The target is a Streptomyces peptidoglycan hydrolase-like protein with a peptidoglycan-binding domain.

Target sequence, possibly a single domain: MLRRGDTGPEVTELQLRLRQLNLYGDRIDGTYTRPVEDAVRAYQLARGILTDPLGEYGPATRKTLESETRKP

Starting antibody Fv, numbered sequentially along each chain: VH: EVQLVQSGAEVKKPGESLKISCKGSGYTFTSYPIGWVRQMPGKGLEWMGIINPKDSATRYSPSFQGQVTISADKSITTAYLQWSSLKASDTAMYYCARNDFTLTTEKVALWGQGTLVTVSS VL: DIVMTQTPLSSPVTLGQPASISCRSSQSLLLLGRINLLSWLQQRPGQPPRLLIYEASNRASGVPDRFSGSGAGTDFTLKISRVEAEDVGVYYCMQSFQFPHTFGGGTKVEIK

Here is the predicted structure of the unmutated complex.
Amino acid sequence: MLRRGDTGPEVTELQLRLRQLNLYGDRIDGTYTRPVEDAVRAYQLARGILTDPLGEYGPATRKTLESETRKP
Amino acid sequence: EVQLVQSGAEVKKPGESLKISCKGSGYTFTSYPIGWVRQMPGKGLEWMGIINPKDSATRYSPSFQGQVTISADKSITTAYLQWSSLKASDTAMYYCARNDFTLTTEKVALWGQGTLVTVSS
Amino acid sequence: DIVMTQTPLSSPVTLGQPASISCRSSQSLLLLGRINLLSWLQQRPGQPPRLLIYEASNRASGVPDRFSGSGAGTDFTLKISRVEAEDVGVYYCMQSFQFPHTFGGGTKVEIK
């Protein structure tokens, strides 16, 4: 589970995957900022992901995102 | 034609169980969540909860958590709203709706025709 | 929960005259700095709700152009430029920014 304020290589991977879908266009810096939170929320709404909190990158969101993006 | 067709009106007594249905047709059922909305007589709309038929994941409004069960059977493209023990206060019109109120394109929101549930002793 | 407040509760209007309905949310509905997750629904007497406006300002397919939505963030407006007899009913705003989705209390439009 990643959320606003988190940092590290998992956030970097998340940012890169969100960029592949044109949901994130800010710095790839491994920081879970407001733009990352917005992108995750938008993705969850667009895919009907119901089991993770909106704006938080949980197991269901990760599974769906990884299935439709390339590992960076 | 793209549509949601709900099961017919129900007249029940307090304490009885009930399962009403919402059948989607003319579209890929698993591509859109289905929400349920209550409208008590003469009152406004209340969001009850939502299901994604793809994986059966649900989310309930806090007001309805534990009061109803939302489910779906994707093999027959049908969503369900279910009570284990009805109360007179459950008397209302119930709508299903395809969740077109999110980050989707300009697709027309799709609503079922409604199922009237009357619970009286 | 995001509280949606609609005004007025009732809007009696002379045929052919405009109607304006306000919706205020308790927090911003703006996503990605540009998408307002606010919808307007129409419910004619005895009918299910119908989507009129999505993303605050986009008309749904088949909705006449006399209906328009505007606003952003927390303040939204639905306008009917010239009310027709078929426009009688109750209008709701709804937010889809977070769960639970919530509706405004509704505005009844009627011909006087």
């Amino acid at each position: 589970m990643l959320r606003r304020g988190d940092t590290g290589p998992e956030v970097t991977e998340l940012q890169l995957r969100l960029r592949q879908l044109n949901l994130y266009g800010d710095r790839i810096d491994g920081t879970y900022t407001r733009p990352v939170e917005d992108a995750v929320r938008a993705y969850q709404l667009a895919r009907g992901i119901l089991t993770d909190p909106l704006g938080e990158y949980g197991p269901a969101t990760r599974k769906t995102l990884e299935s439709e993006t390339r590992k960076p | 034609e793209v549509q949601l067709v709900q099961s017919g009106a129900e007249v029940k007594k307090p304490g009885e169980s009930l399962k009403i249905s919402c059948k989607g047709s003319g579209y890929t059922f698993t591509s859109y969540p289905i929400g349920w909305v209550r409208q008590m007589p003469g009152k406004g709309l209340e969001w009850m909860g939502i299901i994604n038929p793809k994986d059966s994941a649900t989310r309930y409004s806090p007001s309805f958590q534990g009061q109803v069960t939302i489910s779906a059977d994707k093999s027959i493209t049908t969503a369900y709203l279910q009570w284990s023990s009805l109360k007179a206060s459950d008397t209302a019109m119930y709508y299903c709706a395809r969740n077109d109120f999110t980050l989707t394109t300009e697709k027309v929101a799709l609503w079922g025709q409604g199922t009237l549930v009357t619970v009286s002793s | 929960d995001i509280v949606m407040t609609q005004t007025p509760l009732s809007s009696p209007v002379t045929l052919g005259q405009p109607a304006s309905i306000s919706c205020r949310s308790s927090q911003s509905l703006l996503l990605l700095g540009r998408i307002n997750l606010l919808s307007w629904l129409q419910q004619r007497p005895g009918q299910p709700p119908r989507l009129l406006i999505y993303e605050a300002s986009n008309r749904a397919s088949g909705v006449p152009d006399r209906f328009s939505g505007s606003g952003a963030g927390t303040d939204f407006t639905l306008k009917i430029s010239r009310v027709e007899a078929e426009d009688v009913g109750v209008y709701y705003c709804m937010q889809s920014f977070q769960f639970p989705h919530t509706f405004g209390g509704g505005t009844k439009v009627e011909i006087k």

All structures and binding outcomes here are predictions, with no experiment behind them.

Per the model, light-chain p.Leu32Arg in CDR-L1 probably impairs recognition of the target. Leucine rests against target Asp38 and Ala42. Arginine keeps the backbone hydrogen bond to Asp38 but leaves Ala42, reaching the backbone of target Asn22 and Leu23. The new hydrogen bonds bring no net benefit, which suggests that a nonpolar side chain suits this spot better. The starting design remains the incumbent.

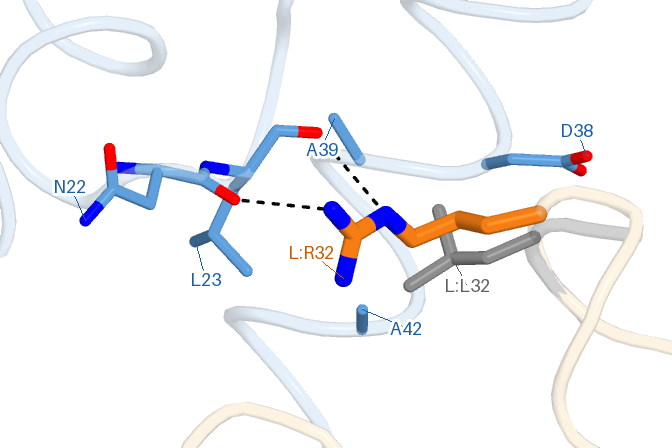
Light-chain p.Leu32Arg, with the old side chain gray, the new one orange, and target residues including Asn22, Leu23, Asp38 and Ala42 blue. Throughout, dashed lines are the polar contacts of just the one model drawn; the text counts only contacts that most of the models share.

As for light-chain p.Leu31Trp, also in CDR-L1, the variant is predicted to bind far worse. Leu31 lies against a target helix at Asp38, Arg41 and Ala42. With tryptophan, no reliable binding arrangement emerges, perhaps because the indole is too bulky to fit there.

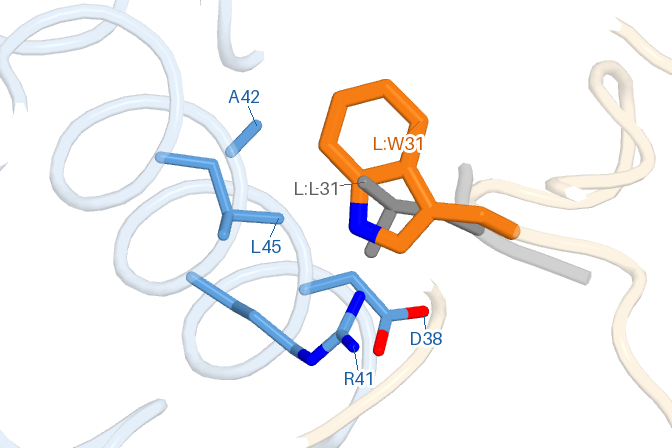
Light-chain p.Leu31Trp beside target Asp38, Arg41, Ala42 and Leu45.

The light-chain p.Leu31Asn substitution compromises predicted affinity. Asparagine still touches target Asp38 and Arg41 and adds a hydrogen bond to the latter, but loses Ala42. That polar bond seems a poor exchange for leucine's hydrophobic fit.

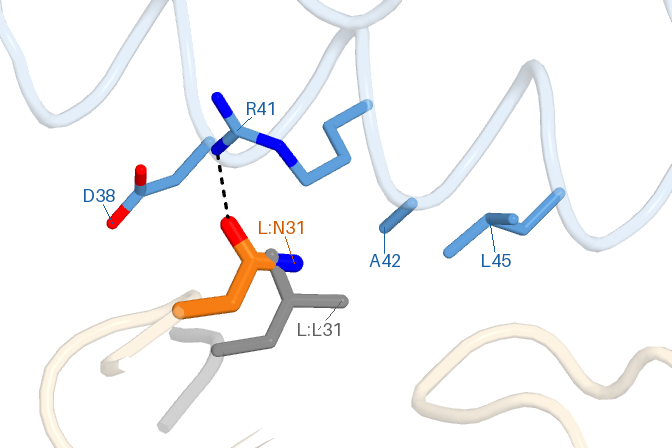
Light-chain p.Leu31Asn beside target Asp38, Arg41, Ala42 and Leu45.

Per the model, heavy-chain p.Ala57Trp in CDR-H2 probably impairs recognition severely. Alanine only grazes target Leu50 and Thr51, and the tryptophan variant cannot be placed with confidence. A light contact need not mean spare room, and the large ring may crowd this target loop.

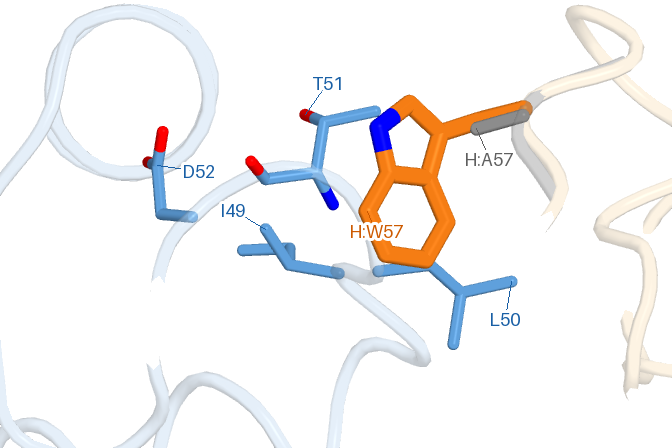
Heavy-chain p.Ala57Trp, laid onto the earlier design's pose, with target Ile49, Leu50, Thr51 and Asp52.

As for light-chain p.Leu31Lys, the binder ends up with weaker modelled binding. Of leucine's partners, lysine retains only target Ala42, and it forms no salt bridge with Asp38. The backbone hydrogen bonds from light-chain Leu32 to target Asp38 and from light-chain Phe97 to target Arg41 also disappear. Despite some new packing elsewhere, the charge appears to unsettle the hold on this helix.

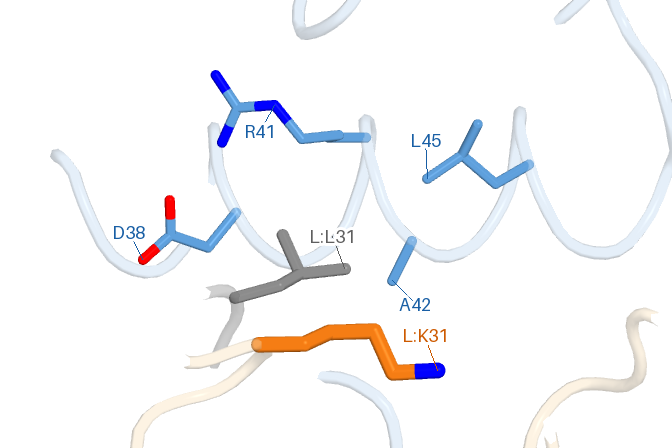
Light-chain p.Leu31Lys near target Asp38, Arg41, Ala42 and Leu45.

The light-chain p.Leu31Tyr substitution sharply reduces predicted affinity. Leucine's fit against target Asp38, Arg41 and Ala42 gives way to a complex too uncertain to interpret. As with tryptophan, aromatic bulk is a plausible cause.

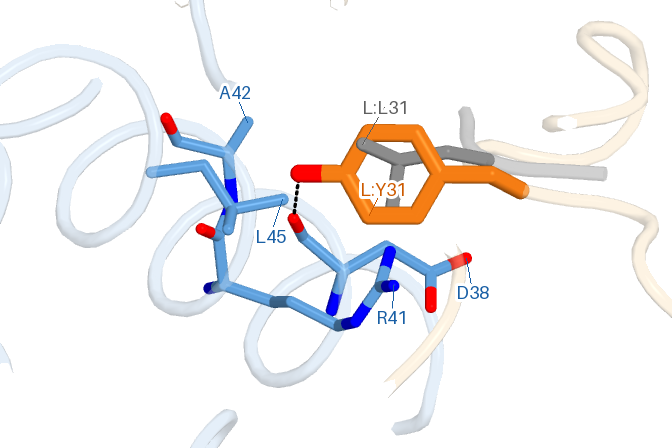
Light-chain p.Leu31Tyr near target Asp38, Arg41, Ala42 and Leu45.

Per the model, light-chain p.Leu32Gly probably does great harm to recognition. The backbone hydrogen bond to target Asp38 survives, but the packing against Asp38 and Ala42 is gone. That bond alone seems insufficient, and glycine may also loosen the loop.

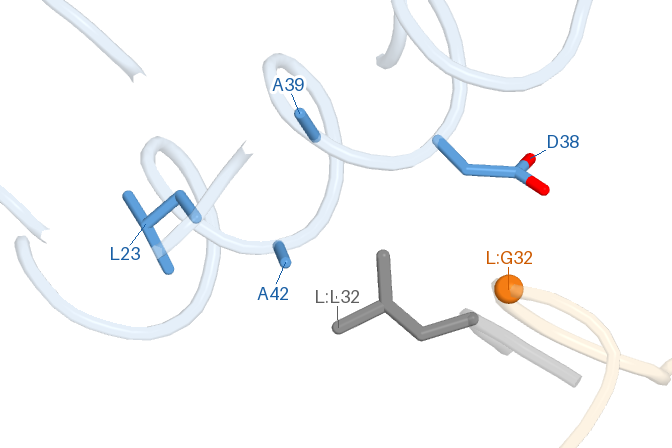
Light-chain p.Leu32Gly with target Leu23, Asp38, Ala39 and Ala42.

As for light-chain p.Phe99Tyr in CDR-L3, the variant is predicted to bind better and becomes the incumbent. Both rings lie against target Leu50 and Leu54, suitably hydrophobic partners. The hydroxyl makes no evident new bond, so the contacts do not explain the gain.

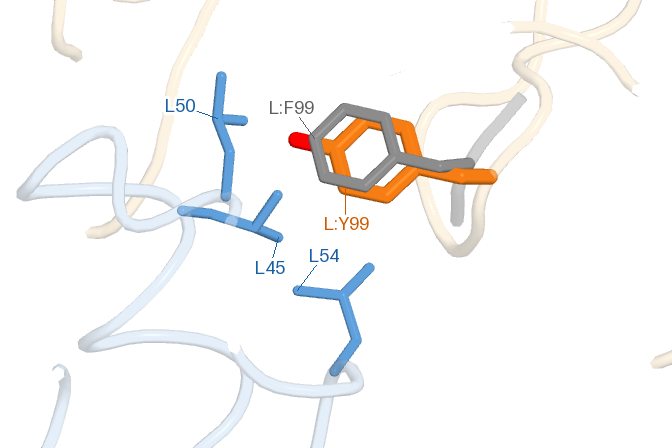
Light-chain p.Phe99Tyr with target Leu45, Leu50 and Leu54.

The light-chain p.Tyr99Asn substitution lowers computed affinity relative to the new incumbent. Asparagine loses target Leu50 and merely brushes Leu54, so it is probably too small and polar to cover these leucines. Tyrosine stays.

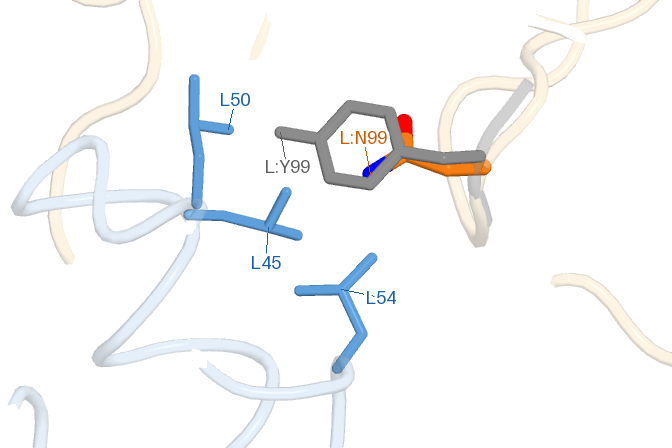
Light-chain p.Tyr99Asn with target Leu45, Leu50 and Leu54.

Per the model, light-chain p.Gln98Asp in CDR-L3 probably enhances recognition. Glutamine makes only glancing contact with target Arg41 and Leu54, whereas aspartate forms a salt bridge with Arg41. This charge pairing is the likely benefit, and the substitution is carried forward alongside light-chain Tyr99.

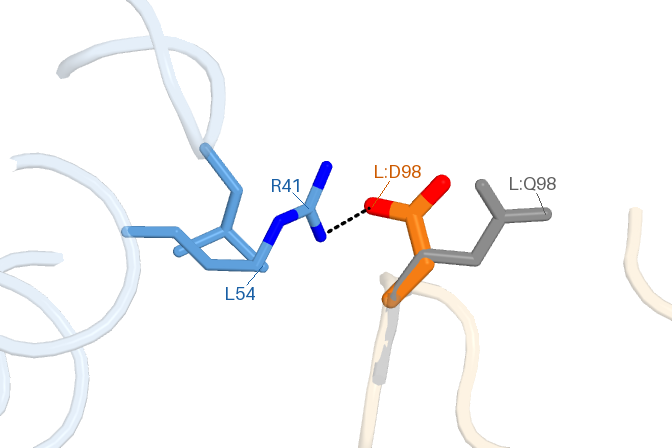
Light-chain p.Gln98Asp beside target Arg41 and Leu54.

As for heavy-chain p.Thr104Gly in CDR-H3, the variant is expected to bind about as well as the incumbent. Neither residue touches the target consistently, so there is presumably little to gain or lose. Threonine is kept.

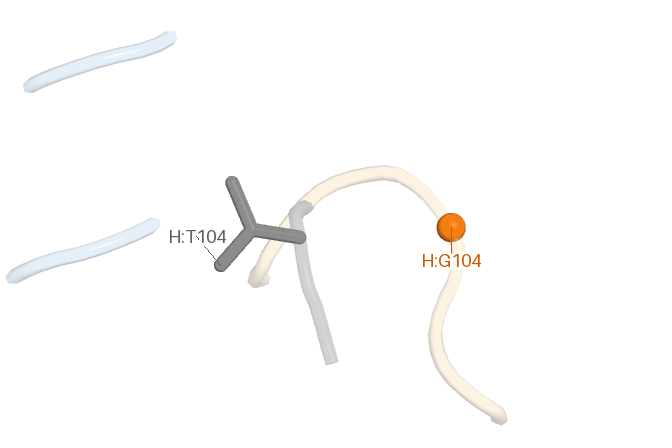
Heavy-chain p.Thr104Gly, with the old binder laid onto the new pose and no target residue close enough to draw.

The light-chain p.Leu32Ile substitution spares predicted affinity. Isoleucine stays against target Asp38 but gives up the backbone hydrogen bond and the Ala42 contact. Elsewhere, light-chain Arg34 bonds to the backbone of target Asn22, while heavy-chain Arg59 and Leu103 gain packing with target Leu50 and Leu23, respectively. These additions and the conserved aliphatic character may offset the losses. The incumbent keeps leucine.

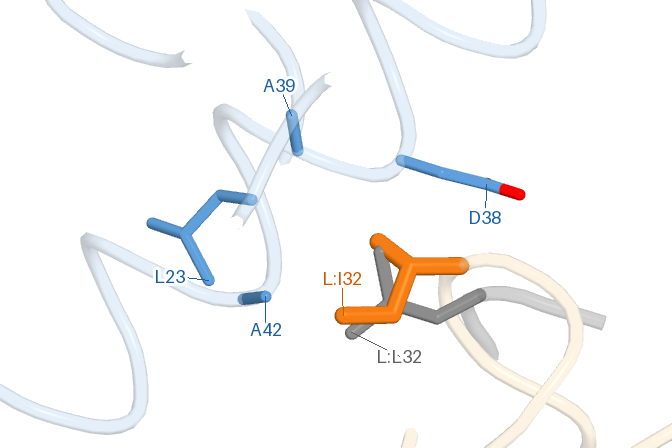
Light-chain p.Leu32Ile with target Leu23, Asp38, Ala39 and Ala42.

Per the model, light-chain p.Leu31Phe probably weakens recognition greatly. The ring keeps target Arg41 and Ala42 but trades Asp38 for Leu45, and heavy-chain Asn52 loses its packing with target Leu50. Since all three aromatics tried here fare badly, shape appears to matter as well as hydrophobicity.

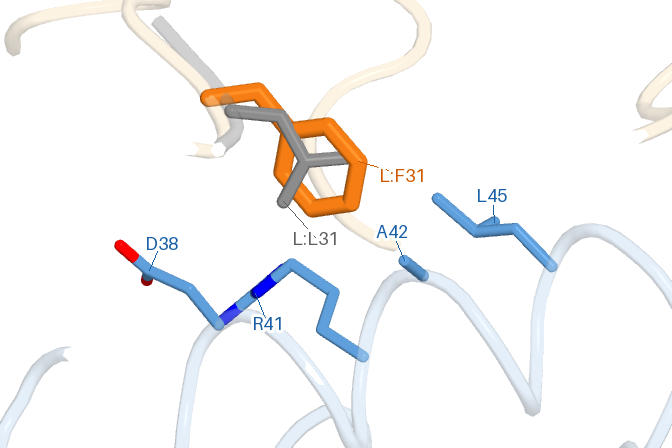
Light-chain p.Leu31Phe beside target Asp38, Arg41, Ala42 and Leu45.

As for heavy-chain p.Ile50Trp in CDR-H2, modelled binding ends up much as before. Either side chain meets target Leu50. Heavy-chain Pro33 and Phe101 pick up target Gly48 and Ala42, respectively, while heavy-chain Ala57 loses target Leu50. The extra bulk seems to be accommodated without benefit and is not retained.

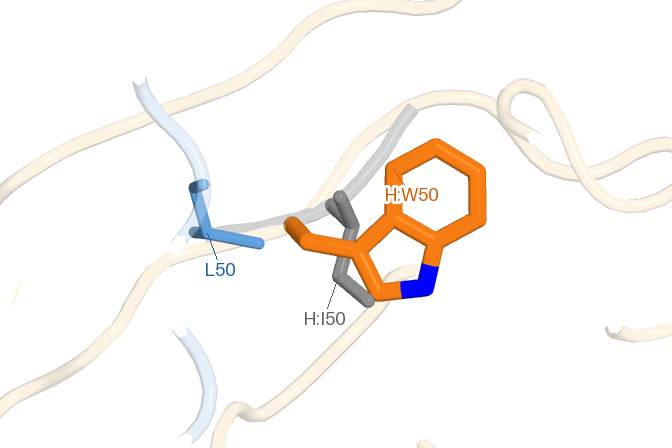
Heavy-chain p.Ile50Trp next to target Leu50.

The heavy-chain p.Arg59Met substitution in CDR-H2 leaves computed affinity about the same. Arginine hydrogen-bonds to the backbone of target Leu50 and Asp52, whereas methionine scarcely reaches Leu50, and heavy-chain Asn52 also slips off that leucine. The contacts do not explain this tolerance, though exposed hydrogen bonds often add little because water competes for them. Arginine remains.

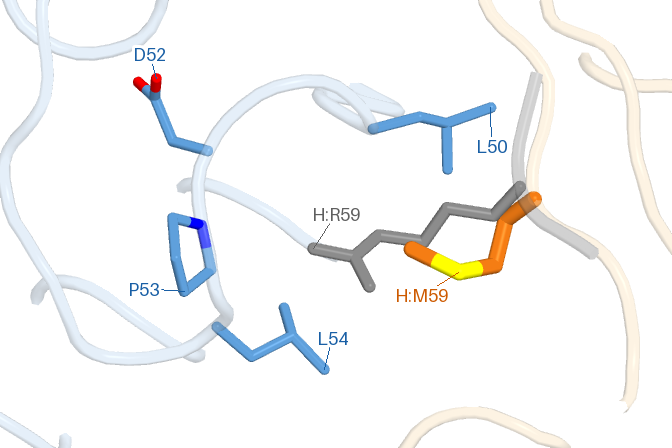
Heavy-chain p.Arg59Met near target Leu50, Asp52, Pro53 and Leu54.

Per the model, heavy-chain p.Glu106Phe in CDR-H3 probably improves recognition. Glutamate has no stable partner on the target, while phenylalanine settles against its helical residues Ala42 and Leu45. Heavy-chain Leu103 also gains packing with target Arg47, and light-chain Tyr99 with target Leu45, although heavy-chain Asn52 loses target Leu50. Covering a nonpolar patch with a ring in place of a charge plausibly accounts for the gain. This variant becomes the incumbent.

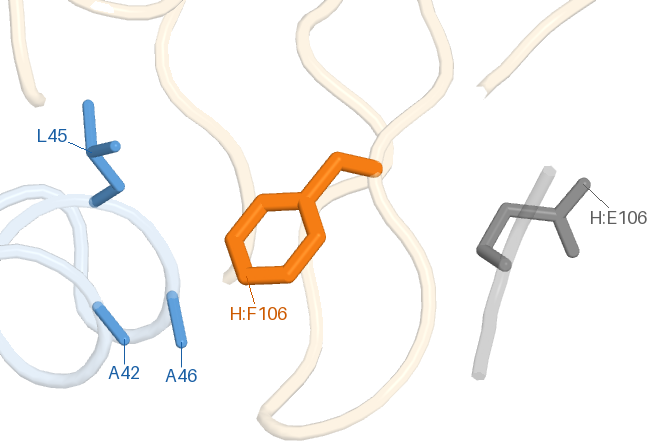
Heavy-chain p.Glu106Phe, with the old binder laid onto the new pose, near target Ala42, Leu45 and Ala46.

As for heavy-chain p.Leu103Ile in CDR-H3, the variant is predicted to bind about as well as before. Leucine nestles among target Leu21, Tyr43, Ala46 and Arg47. Isoleucine keeps Leu21 and Arg47 and exchanges the others for Leu23, apparently an even trade. Leucine stays.

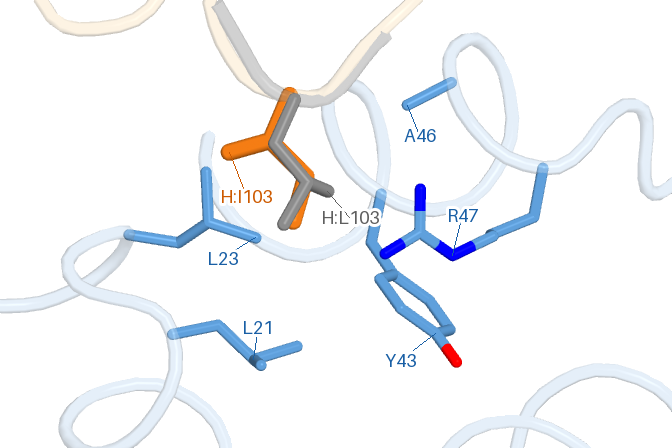
Heavy-chain p.Leu103Ile among target Leu21, Leu23, Tyr43, Ala46 and Arg47.

The heavy-chain p.Thr102Arg substitution in CDR-H3 has little effect on expected affinity. Both residues only skim target Ala46, so the longer, charged side chain seems to find nothing to engage. It is not adopted.

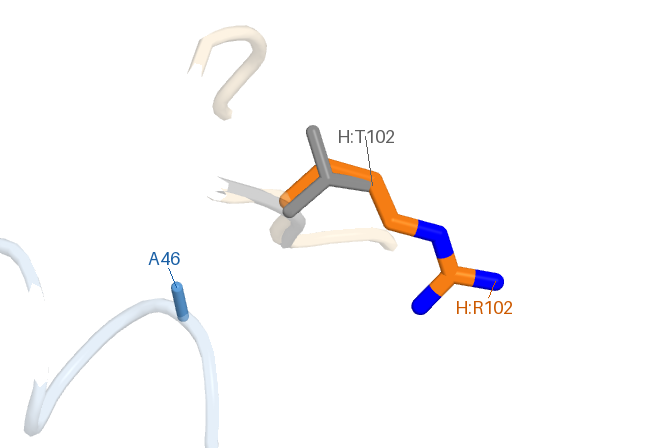
Heavy-chain p.Thr102Arg next to target Ala46.

The best design of the series combines light-chain p.Gln98Asp + p.Phe99Tyr with heavy-chain p.Glu106Phe. It is predicted to bind far better than the start, through a confidently modelled interface.

Final sequence: VH: EVQLVQSGAEVKKPGESLKISCKGSGYTFTSYPIGWVRQMPGKGLEWMGIINPKDSATRYSPSFQGQVTISADKSITTAYLQWSSLKASDTAMYYCARNDFTLTTFKVALWGQGTLVTVSS VL: DIVMTQTPLSSPVTLGQPASISCRSSQSLLLLGRINLLSWLQQRPGQPPRLLIYEASNRASGVPDRFSGSGAGTDFTLKISRVEAEDVGVYYCMQSFDYPHTFGGGTKVEIK

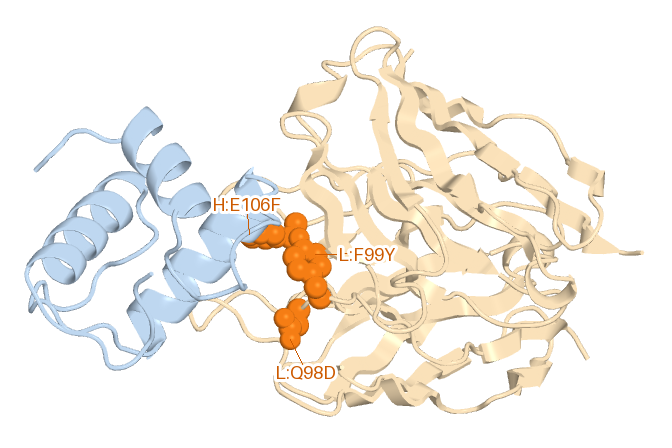
The whole final complex, with the target pale blue, the binder pale orange and the side chains that differ from the start as orange spheres.

The predictions favor a binder that covers the target's helical surface from Asp38 to Arg47 and the following loop through Leu54, mostly with hydrophobic side chains. On the helix, they prefer leucine at light-chain position 31, leucine or isoleucine at light-chain 32 and heavy-chain 103, and phenylalanine at heavy-chain 106, which shares target Leu45 with heavy-chain Phe101. Target Arg41 is best served by a salt bridge from light-chain Asp98 alongside the backbone hydrogen bond from light-chain Phe97.

Toward the loop, they favor an aromatic at light-chain 99, preferably tyrosine, spanning target Leu45, Leu50 and Leu54. Heavy-chain Ile50 and Ala57 also meet target Leu50, and heavy-chain Asn52 and Arg59 bond to the loop's backbone, although the arginine appears replaceable.

The predictions argue most strongly against aromatics at light-chain 31, glycine at light-chain 32 and tryptophan at heavy-chain 57. They also disfavor asparagine or lysine at light-chain 31, arginine at light-chain 32 and asparagine at light-chain 99, even where the substitution adds a hydrogen bond.